User: A tryptophan sits on a strand in the site on this target, a dihydrodipicolinate synthase family protein from an unclassified Mesorhizobium. How does a 66-residue minibinder meet it?

Target: MIYNNPIAYGVDVTPAILRTLEDVEQIICIKEESGDIRRVTDLYNEFGDRFAVFCGVDDLILESLALGVTGWVSGMTNAWPEECVRIFELGQTGKFAEALQLYRIMTPAFHLDTSVKLVQYIKLAEHLVYGAPEWTRAPRLPLAGEERERVVSVINNTIASLSKRNSEAA

Starting binder: LYLLPIPYDDDDDDDDFFFLAFTNDKKIAKKLQKQFSGYYKNKKFKKKIKNKMKKVKKYIKKYSVS

Backbone model:
Amino acid sequence: MIYNNPIAYGVDVTPAILRTLEDVEQIICIKEESGDIRRVTDLYNEFGDRFAVFCGVDDLILESLALGVTGWVSGMTNAWPEECVRIFELGQTGKFAEALQLYRIMTPAFHLDTSVKLVQYIKLAEHLVYGAPEWTRAPRLPLAGEERERVVSVINNTIASLSKRNSEAA
Amino acid sequence: LYLLPIPYDDDDDDDDFFFLAFTNDKKIAKKLQKQFSGYYKNKKFKKKIKNKMKKVKKYIKKYSVS
């Protein structure tokens, strides 16, 4: 049994477009990346359970969970695996008030996932959290200058806020 | 909870990067694992995936146990 069919994911795949693909059984999941949270219920209203909807934008995960998404395709879980799993589990079990406390700490960093430079931003976060190598393969340049300083500030503020929260819980 | 590497579709960059998909739906997780089995078995990526998933799972276990 061999599968080479990718999950269809939207470069703005509208419900009208998905209607034309409904009979393609290899398409089982939708990675929702439109940035429009209203699309989640539009997909469920149009197709019922035909497609498993996955949140594809980290800074909409809690909202998506409230609307009943099946899962999350996450970039920043690479840097903060525990925190992202915690948000997902709390949201999926209806503990939104508890999830929101952690989510508000994370969303400044989660906004970095919406950039065309998301790979570089996520690798910088892995570097600052775990000491992972930041460099990318040539010829692509890593982040530099004021852009890098802004992203470092966002990530370090998130690390500090998580450290403070963890100390208070202890 | 089912945790799965999802390839990043970029044709000229860092092949150490992938997304992490997760769900509690066992049926969907199994279907996704089948659909990406070629990626997981690819010699170019297999070792990098294994090493990163080991690291990621270590951090999750450390905090989820307590």
């Amino acid at each position: 049994m061999i599968y080479n069919n990718p999950i269809a994911y939207g470069v703005d795949v509208t419900p009208a477009i998905l209607r034309t693909l409904e009979d393609v059984e290899q398409i089982i999941c939708i990675k929702e990346e439109s940035g429009d949270i209203r699309r989640v219920t539009d997909l469920y209203n149009e197709f019922g359970d035909r497609f498993a909807v996955f949140c594809g934008v980290d800074d909409l995960i809690l909202e998506s969970l409230a609307l009943g998404v099946t899962g999350w395709v996450s970039g920043m879980t690479n840097a903060w695996p525990e925190e992202c799993v915690r948000i997902f589990e709390l949201g999926q079990t209806g503990k939104f008030a508890e999830a929101l406390q952690l989510y508000r700490i994370m969303t400044p960093a989660f906004h970095l996932d919406t950039s065309v430079k998301l790979v570089q931003y996520i690798k910088l976060a892995e570097h600052l959290v775990y000491g992972a190598p930041e460099w990318t393969r040539a010829p692509r340049l890593p982040l530099a200058g004021e852009e890098r300083e802004r992203v470092v500030s966002v990530i370090n503020n998130t690390i500090a806020s998580l450290s403070k929260r963890n100390s208070e819980a202890a | 909870l089912y945790l799965l590497p999802i390839p990043y579709d970029d044709d000229d960059d860092d092949d150490d990067f992938f997304f992490l998909a997760f769900t509690n739906d066992k049926k969907i997780a199994k279907k996704l694992q089948k659909q990406f089995s070629g990626y997981y078995k690819n010699k170019k990526f297999k070792k990098k995936i294994k090493n990163k998933m080991k690291k990621v799972k270590k951090y999750i276990k450390k905090y989820s146990v307590s």

Expert: The binder's second strand pairs with the target's backbone at that tryptophan, W72, and at S74, with loops and helices resting on either side. Every structure and effect on binding here is computed, and none is measured. Mutated positions are always the binder's, and the residues they touch are the target's.

User: The first step is F to N at position 19, where the strand's phenylalanine lies against V73, S74, G75 and L118. Should I expect binding to stay intact or change?

Expert: It is predicted to stay intact. N19 touches only V73 and S74, while the binder's Y8 picks up L118, perhaps compensating. The starting design stays.

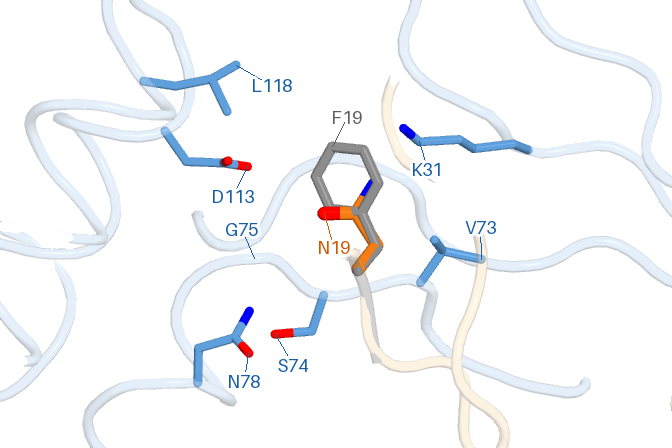
F to N at position 19 near V73, S74 and L118, with the old side chain gray, the new one orange and target residues blue. These views use one predicted model apiece and draw its polar contacts as dashes; a bond that most other predictions lack is treated as absent in the text.

User: Next come L to Y at position 20 and Y to E at position 63. L20 pairs with the S74 backbone and touches T77 and N78; Y63, in the third helix, rests on E82. What does this do to affinity?

Expert: It leaves predicted affinity about the same, so neither is kept. Y20 retains the leucine's contacts, while E63 sits near the like-charged E89. One effect could be masking another.

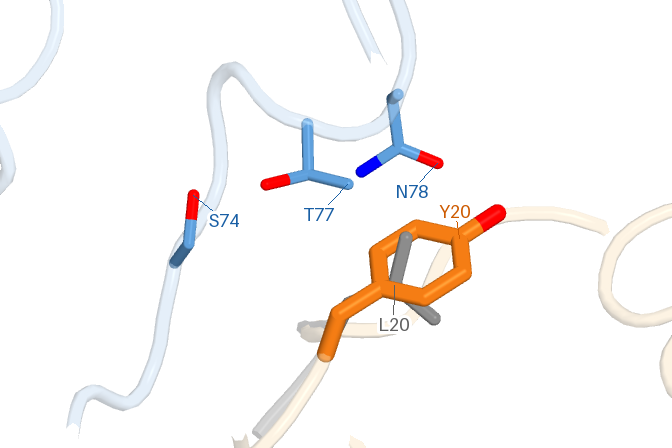
L to Y at position 20, with S74, T77 and N78.

User: Would dropping F to L at position 17 with T to E at position 23 mean missing a better binder? F17, in a loop, touches L118, V119 and I122. T23, on the strand, touches F54 and hydrogen-bonds to the T70 backbone.

Expert: No, drop them; predicted binding declines. L17 leaves its hydrophobic patch, making only a backbone hydrogen bond to N78, and E23 contacts T70 but loses F54. Either loss of nonpolar contact could be responsible.

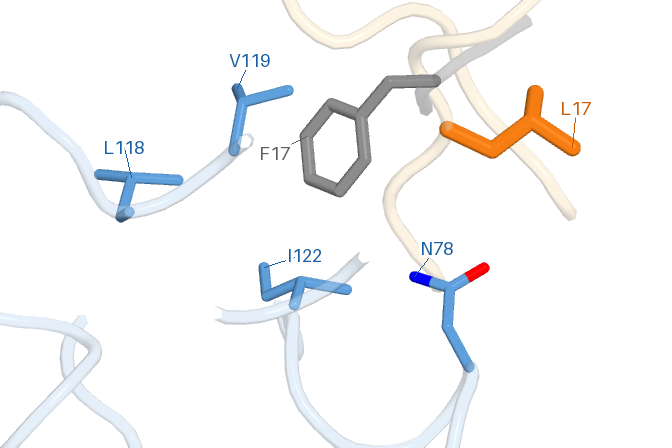
F to L at position 17, with N78, L118, V119 and I122.

User: Take T to K at position 23, again replacing the threonine on F54, plus K to E at position 55, where the third helix touches Y130. Is that worse than the best design so far?

Expert: Yes, it is predicted to be far worse, and is discarded. K23 loses F54, E55 lies near the like-charged E126, and the binder shifts, pulling its F17 off L118 and V119. Repulsion and a poor fit at position 23 are both plausible causes.

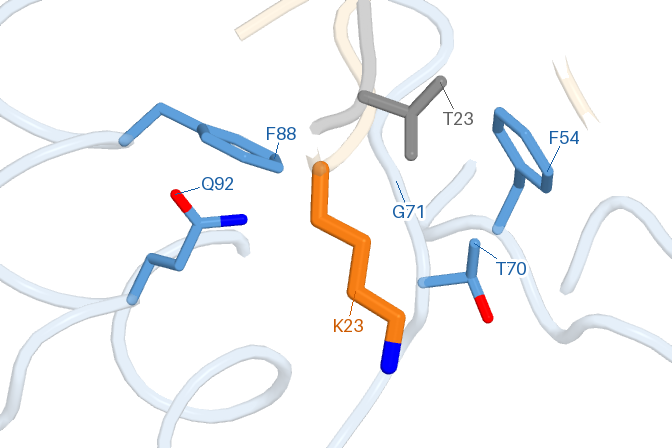
T to K at position 23, with F54, T70 and G71.

User: What is the net effect of D to E at position 13 and Q to R at position 35? The loop's D13 has no lasting contact. Q35, in the first helix, touches the target's I28 and hydrogen-bonds to the Q26 backbone.

Expert: No net effect is predicted, and neither is kept. E13 stays free and R35 only grazes I2, so the glutamine's contacts seem dispensable.

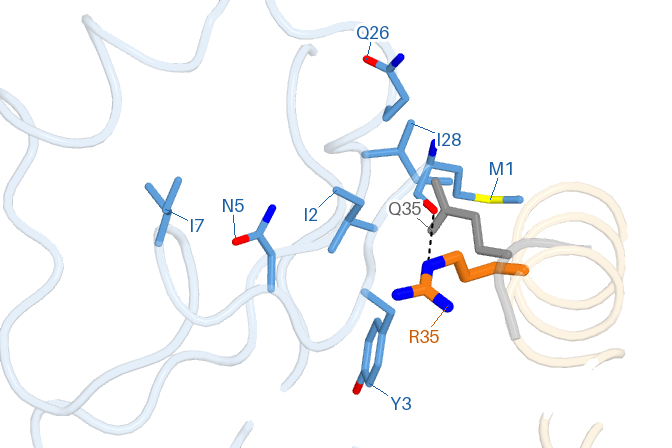
Q to R at position 35, with the target's I2, Q26 and I28.

User: Is binding diminished by F to Y at position 17, on the L118 patch, together with Y to H at position 63, on E82?

Expert: Yes, the model has it diminished, so both are left behind. Y17 hydrogen-bonds to N78 and E126 and still touches V119 and I122, but loses L118; H63 scarcely reaches E82. The hydroxyl may draw the ring toward polar partners, though the histidine could equally be the cost.

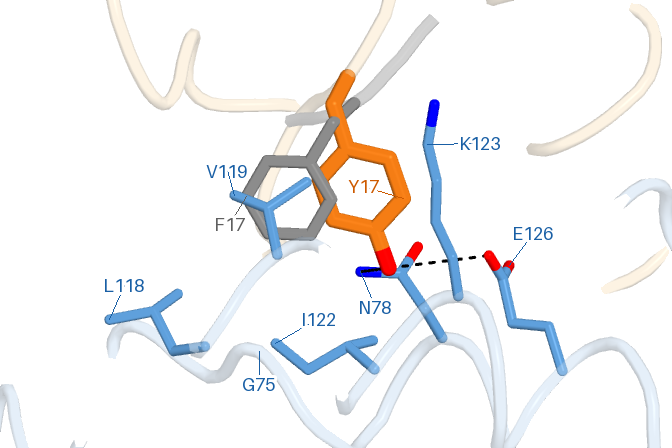
F to Y at position 17, with N78, L118, I122 and E126.

User: Should I expect a change from L to Y at position 1 with F to K at position 36? L1 rests on V85 and F88, and F36, in the first helix, has no stable target contact.

Expert: Yes, a large predicted change for the worse, so neither stays. Y1 keeps both contacts and adds E89, while K36 stays clear of the target. The contacts don't explain this; F36 might support the binder's own fold.

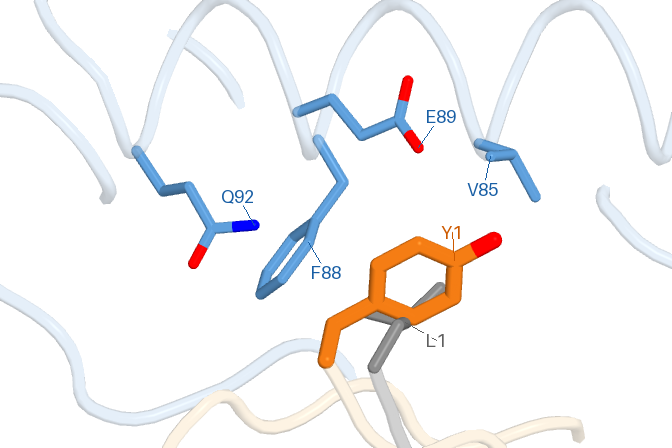
L to Y at position 1, with V85, F88 and E89.

User: What does L to Y at position 20 do alone, replacing the leucine against T77 and N78?

Expert: It raises predicted affinity, giving a new best design so far. Y20 preserves those contacts and the S74 pairing, and adds a hydrogen bond to N78. A ring that both covers the surface and offers a polar group probably suits these polar neighbors. In hindsight, E63 may have canceled this benefit earlier.

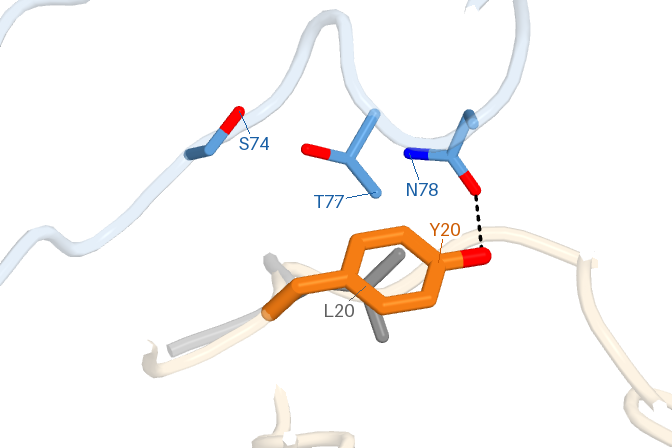
L to Y at position 20, with S74, T77 and N78.

User: Would I miss a better binder by skipping N to H at position 51 with Y to R at position 59? N51, in the second helix, brushes Y130; Y59, in the third, covers P81, E82 and V85.

Expert: No, predicted binding falls, so skip them. H51 has no lasting contact, R59 keeps only P81, and the binder's Y20 loses its hydrogen bond to N78. Arginine may cover this helix less well than a ring, but the mutations aren't separated.

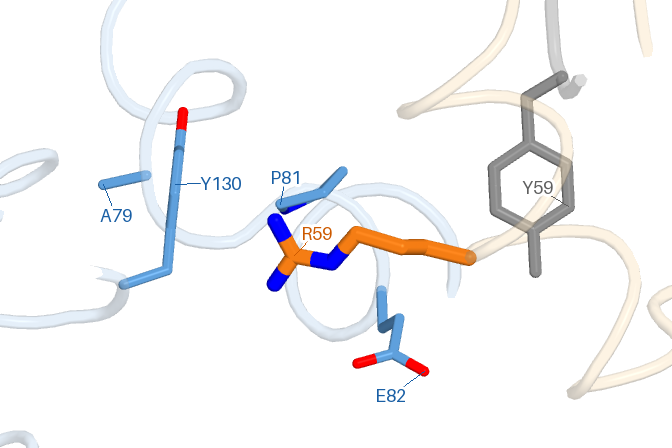
Y to R at position 59, with P81, E82 and Y130, the old binder laid onto the new pose.

User: Is the variant with D to G at position 9 and M to S at position 53 worse? Both are in loops: D9 has no steady partner, and M53 touches P81 and Y130.

Expert: No, it is predicted to be better, and both mutations join the best design so far. G9 touches nothing consistently, S53 keeps only Y130, and the binder's V56 now reaches N78. A smaller residue at 53 may let the third helix settle, though this step cannot divide the credit.

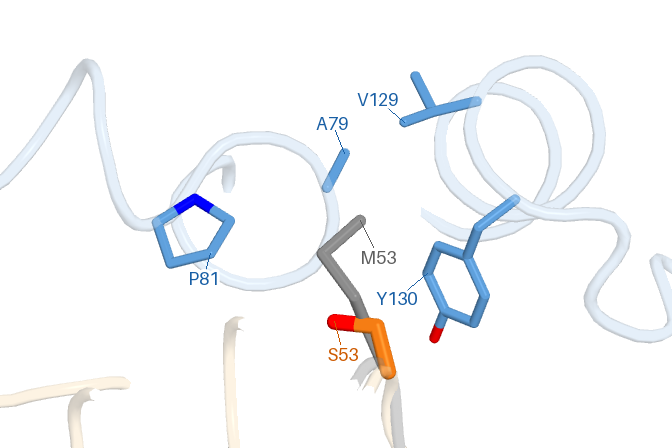
M to S at position 53, with P81 and Y130.

User: What is the net effect of F to E at position 19, where the ring now touches V73, G75 and L118?

Expert: None to speak of in the prediction, so F19 stays. E19 forms a salt bridge with the target's K31, but loses L118 and approaches the like-charged D113. Gains and losses may balance.

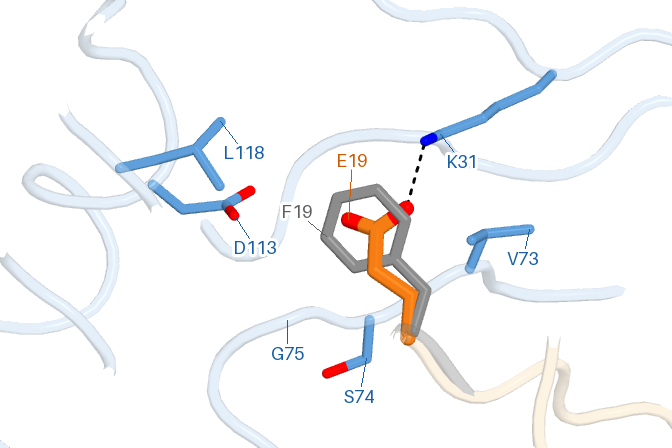
F to E at position 19, with the target's K31, V73, D113 and L118.

User: Is binding diminished by G to D at position 9, reverting the contact-free glycine?

Expert: No, predicted binding is undiminished, and G9 stays. D9 only just reaches R140. Since this reversal isolates S53, the serine probably accounts for the earlier gain.

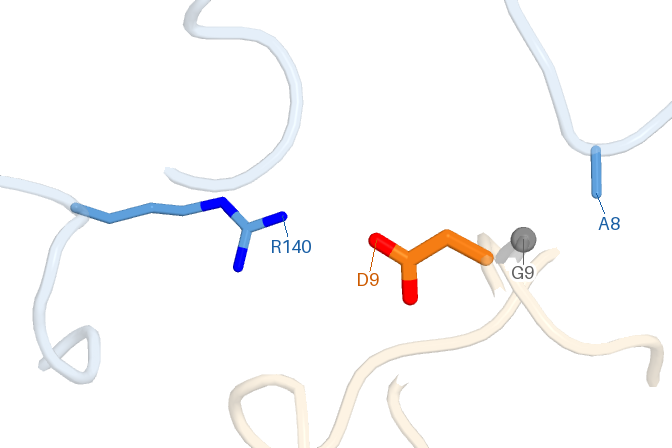
G to D at position 9, with A8 and R140.

User: Should I expect Q to E at position 35 to change binding? The glutamine now rests on N5 and P6.

Expert: Expect it to stay intact, so Q35 remains. E35 touches M1 instead, suggesting a loosely placed side chain.

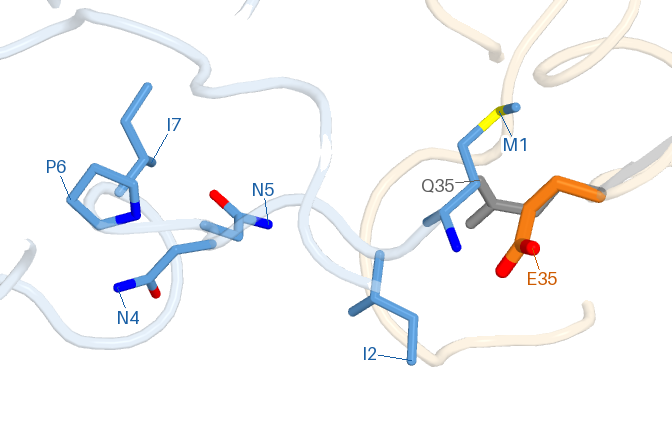
Q to E at position 35, with M1, N5 and P6.

User: What does F to M at position 22 do to affinity? This strand residue pairs with the W72 backbone and nestles among W72, S74, T77, C84, V85 and F88.

Expert: It leaves computed affinity alone and isn't adopted. M22 loses S74 and T77 but keeps the rest, so a flexible hydrophobic chain apparently suffices.

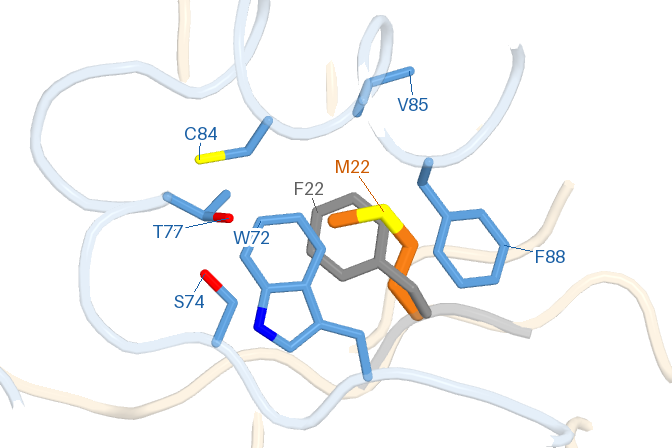
F to M at position 22, with W72, C84, V85 and F88.

User: Would dropping F to I at position 22, in that pocket, with K to E at position 31 cost me a better binder? The binder's K31, in the first helix, touches the target's I28.

Expert: No, it is predicted to bind about the same and isn't kept. I22 holds the backbone pairing but touches only W72 and F88, which may be enough. E31 keeps the lysine's contact despite the reversed charge.

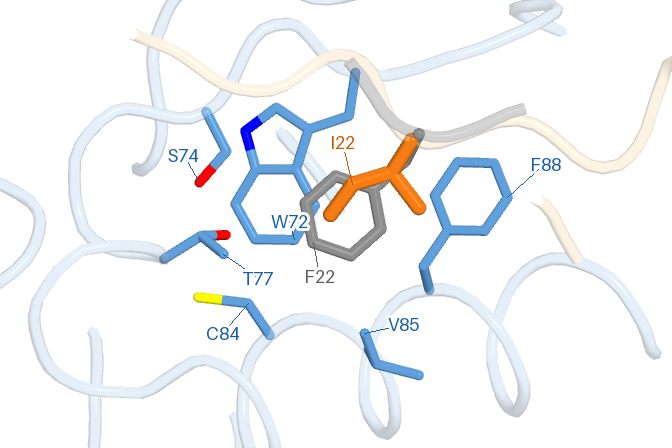
F to I at position 22, with W72 and F88.

User: Is F to Y at position 36 worse? The phenylalanine now just skims P6.

Expert: No, it is modelled as equivalent, so F36 stays. Y36 has no lasting target contact. That fits a ring supporting the binder's fold, without proving that lysine here caused the earlier loss.

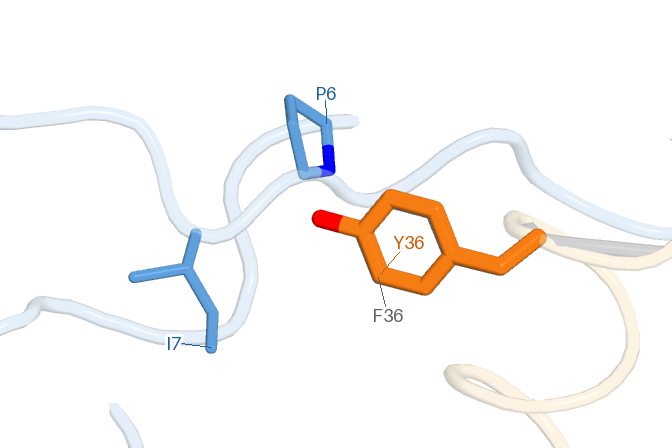
F to Y at position 36, with P6 and I7.

User: What is the net effect of Y to M at position 8 and F to Y at position 19? The loop's Y8 touches V119, and F19 touches V73, G75 and L118.

Expert: No net effect is predicted, and neither is carried forward. Both replacements keep those contacts, probably because they offer similar nonpolar surface.

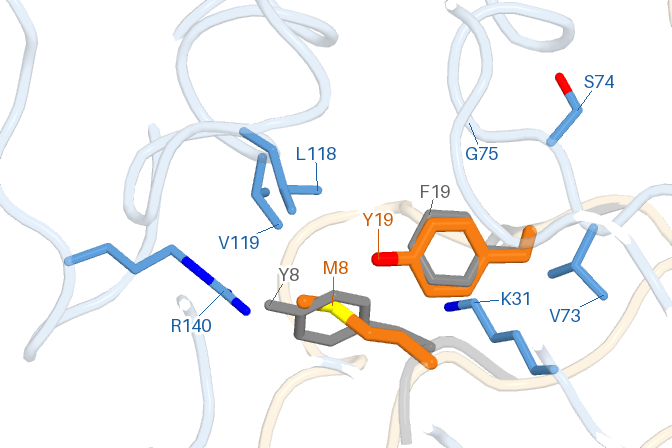
F to Y at position 19 and Y to M at position 8, with V73, G75, L118 and V119.

User: Is binding diminished by F to V at position 18 with F to I at position 22? F18, in a loop, hydrogen-bonds to N78 through its backbone, and F22 fills the W72 pocket.

Expert: No, it holds up in the prediction, though neither is adopted. V18 keeps the bond, which needs no ring, and I22 again retains W72 and F88.

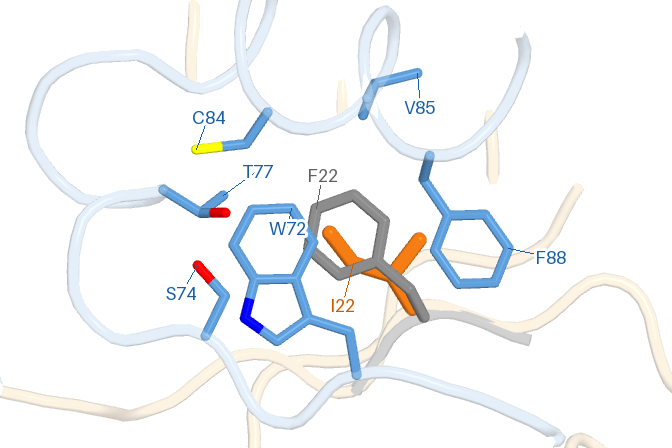
F to I at position 22, with W72, V85 and F88.

User: Should I expect a change from F to V at position 22, in the same pocket, with Q to Y at position 35, on N5 and P6?

Expert: Predicted binding stays intact, and neither is kept. Even valine holds the backbone pairing and touches W72 and F88, while Y35 adds N4. Size seems to matter little at either position.

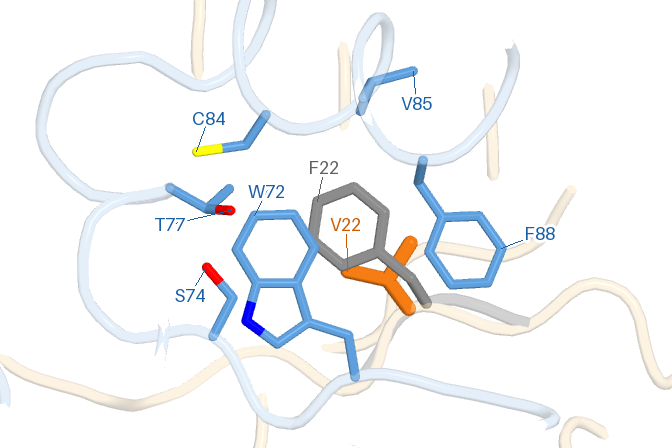
F to V at position 22, with W72, C84 and F88.

User: Which design is best overall?

Expert: The one with L to Y at position 20, D to G at position 9 and M to S at position 53. It is predicted to bind far better than the start, with a confidently modelled interface.

Final binder: LYLLPIPYGDDDDDDDFFFYAFTNDKKIAKKLQKQFSGYYKNKKFKKKIKNKSKKVKKYIKKYSVS

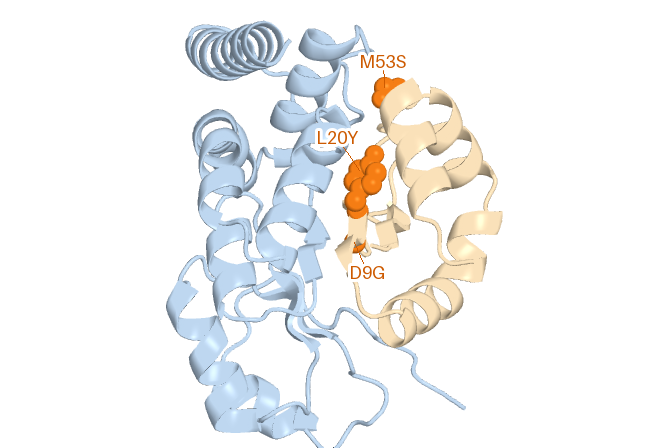
The whole final complex, with the target pale blue, the binder pale orange and side chains that differ from the start as orange spheres.

User: What does this target want from a binder?

Expert: The predictions favor a strand paired with the target's W72 and S74, with tyrosine at binder position 20 reaching N78 and a hydrophobic residue at 22 against W72 and F88. Serine is favored over methionine at 53, beside Y130. The final model also has the binder's D14 and D15 forming salt bridges with the target's R137 and R140, though neither is varied here. Binder positions 19 and 35 tolerate very different side chains.

More tentatively, since the evidence comes from paired mutations, the predictions favor keeping the binder's F17 on the L118 patch, T23 against F54, Y59 on the helix bearing V85, L1 against F88, and a ring at 36. They lean against long charged residues at 23, and against glutamate at 55 or 63, near the target's E126 and E89.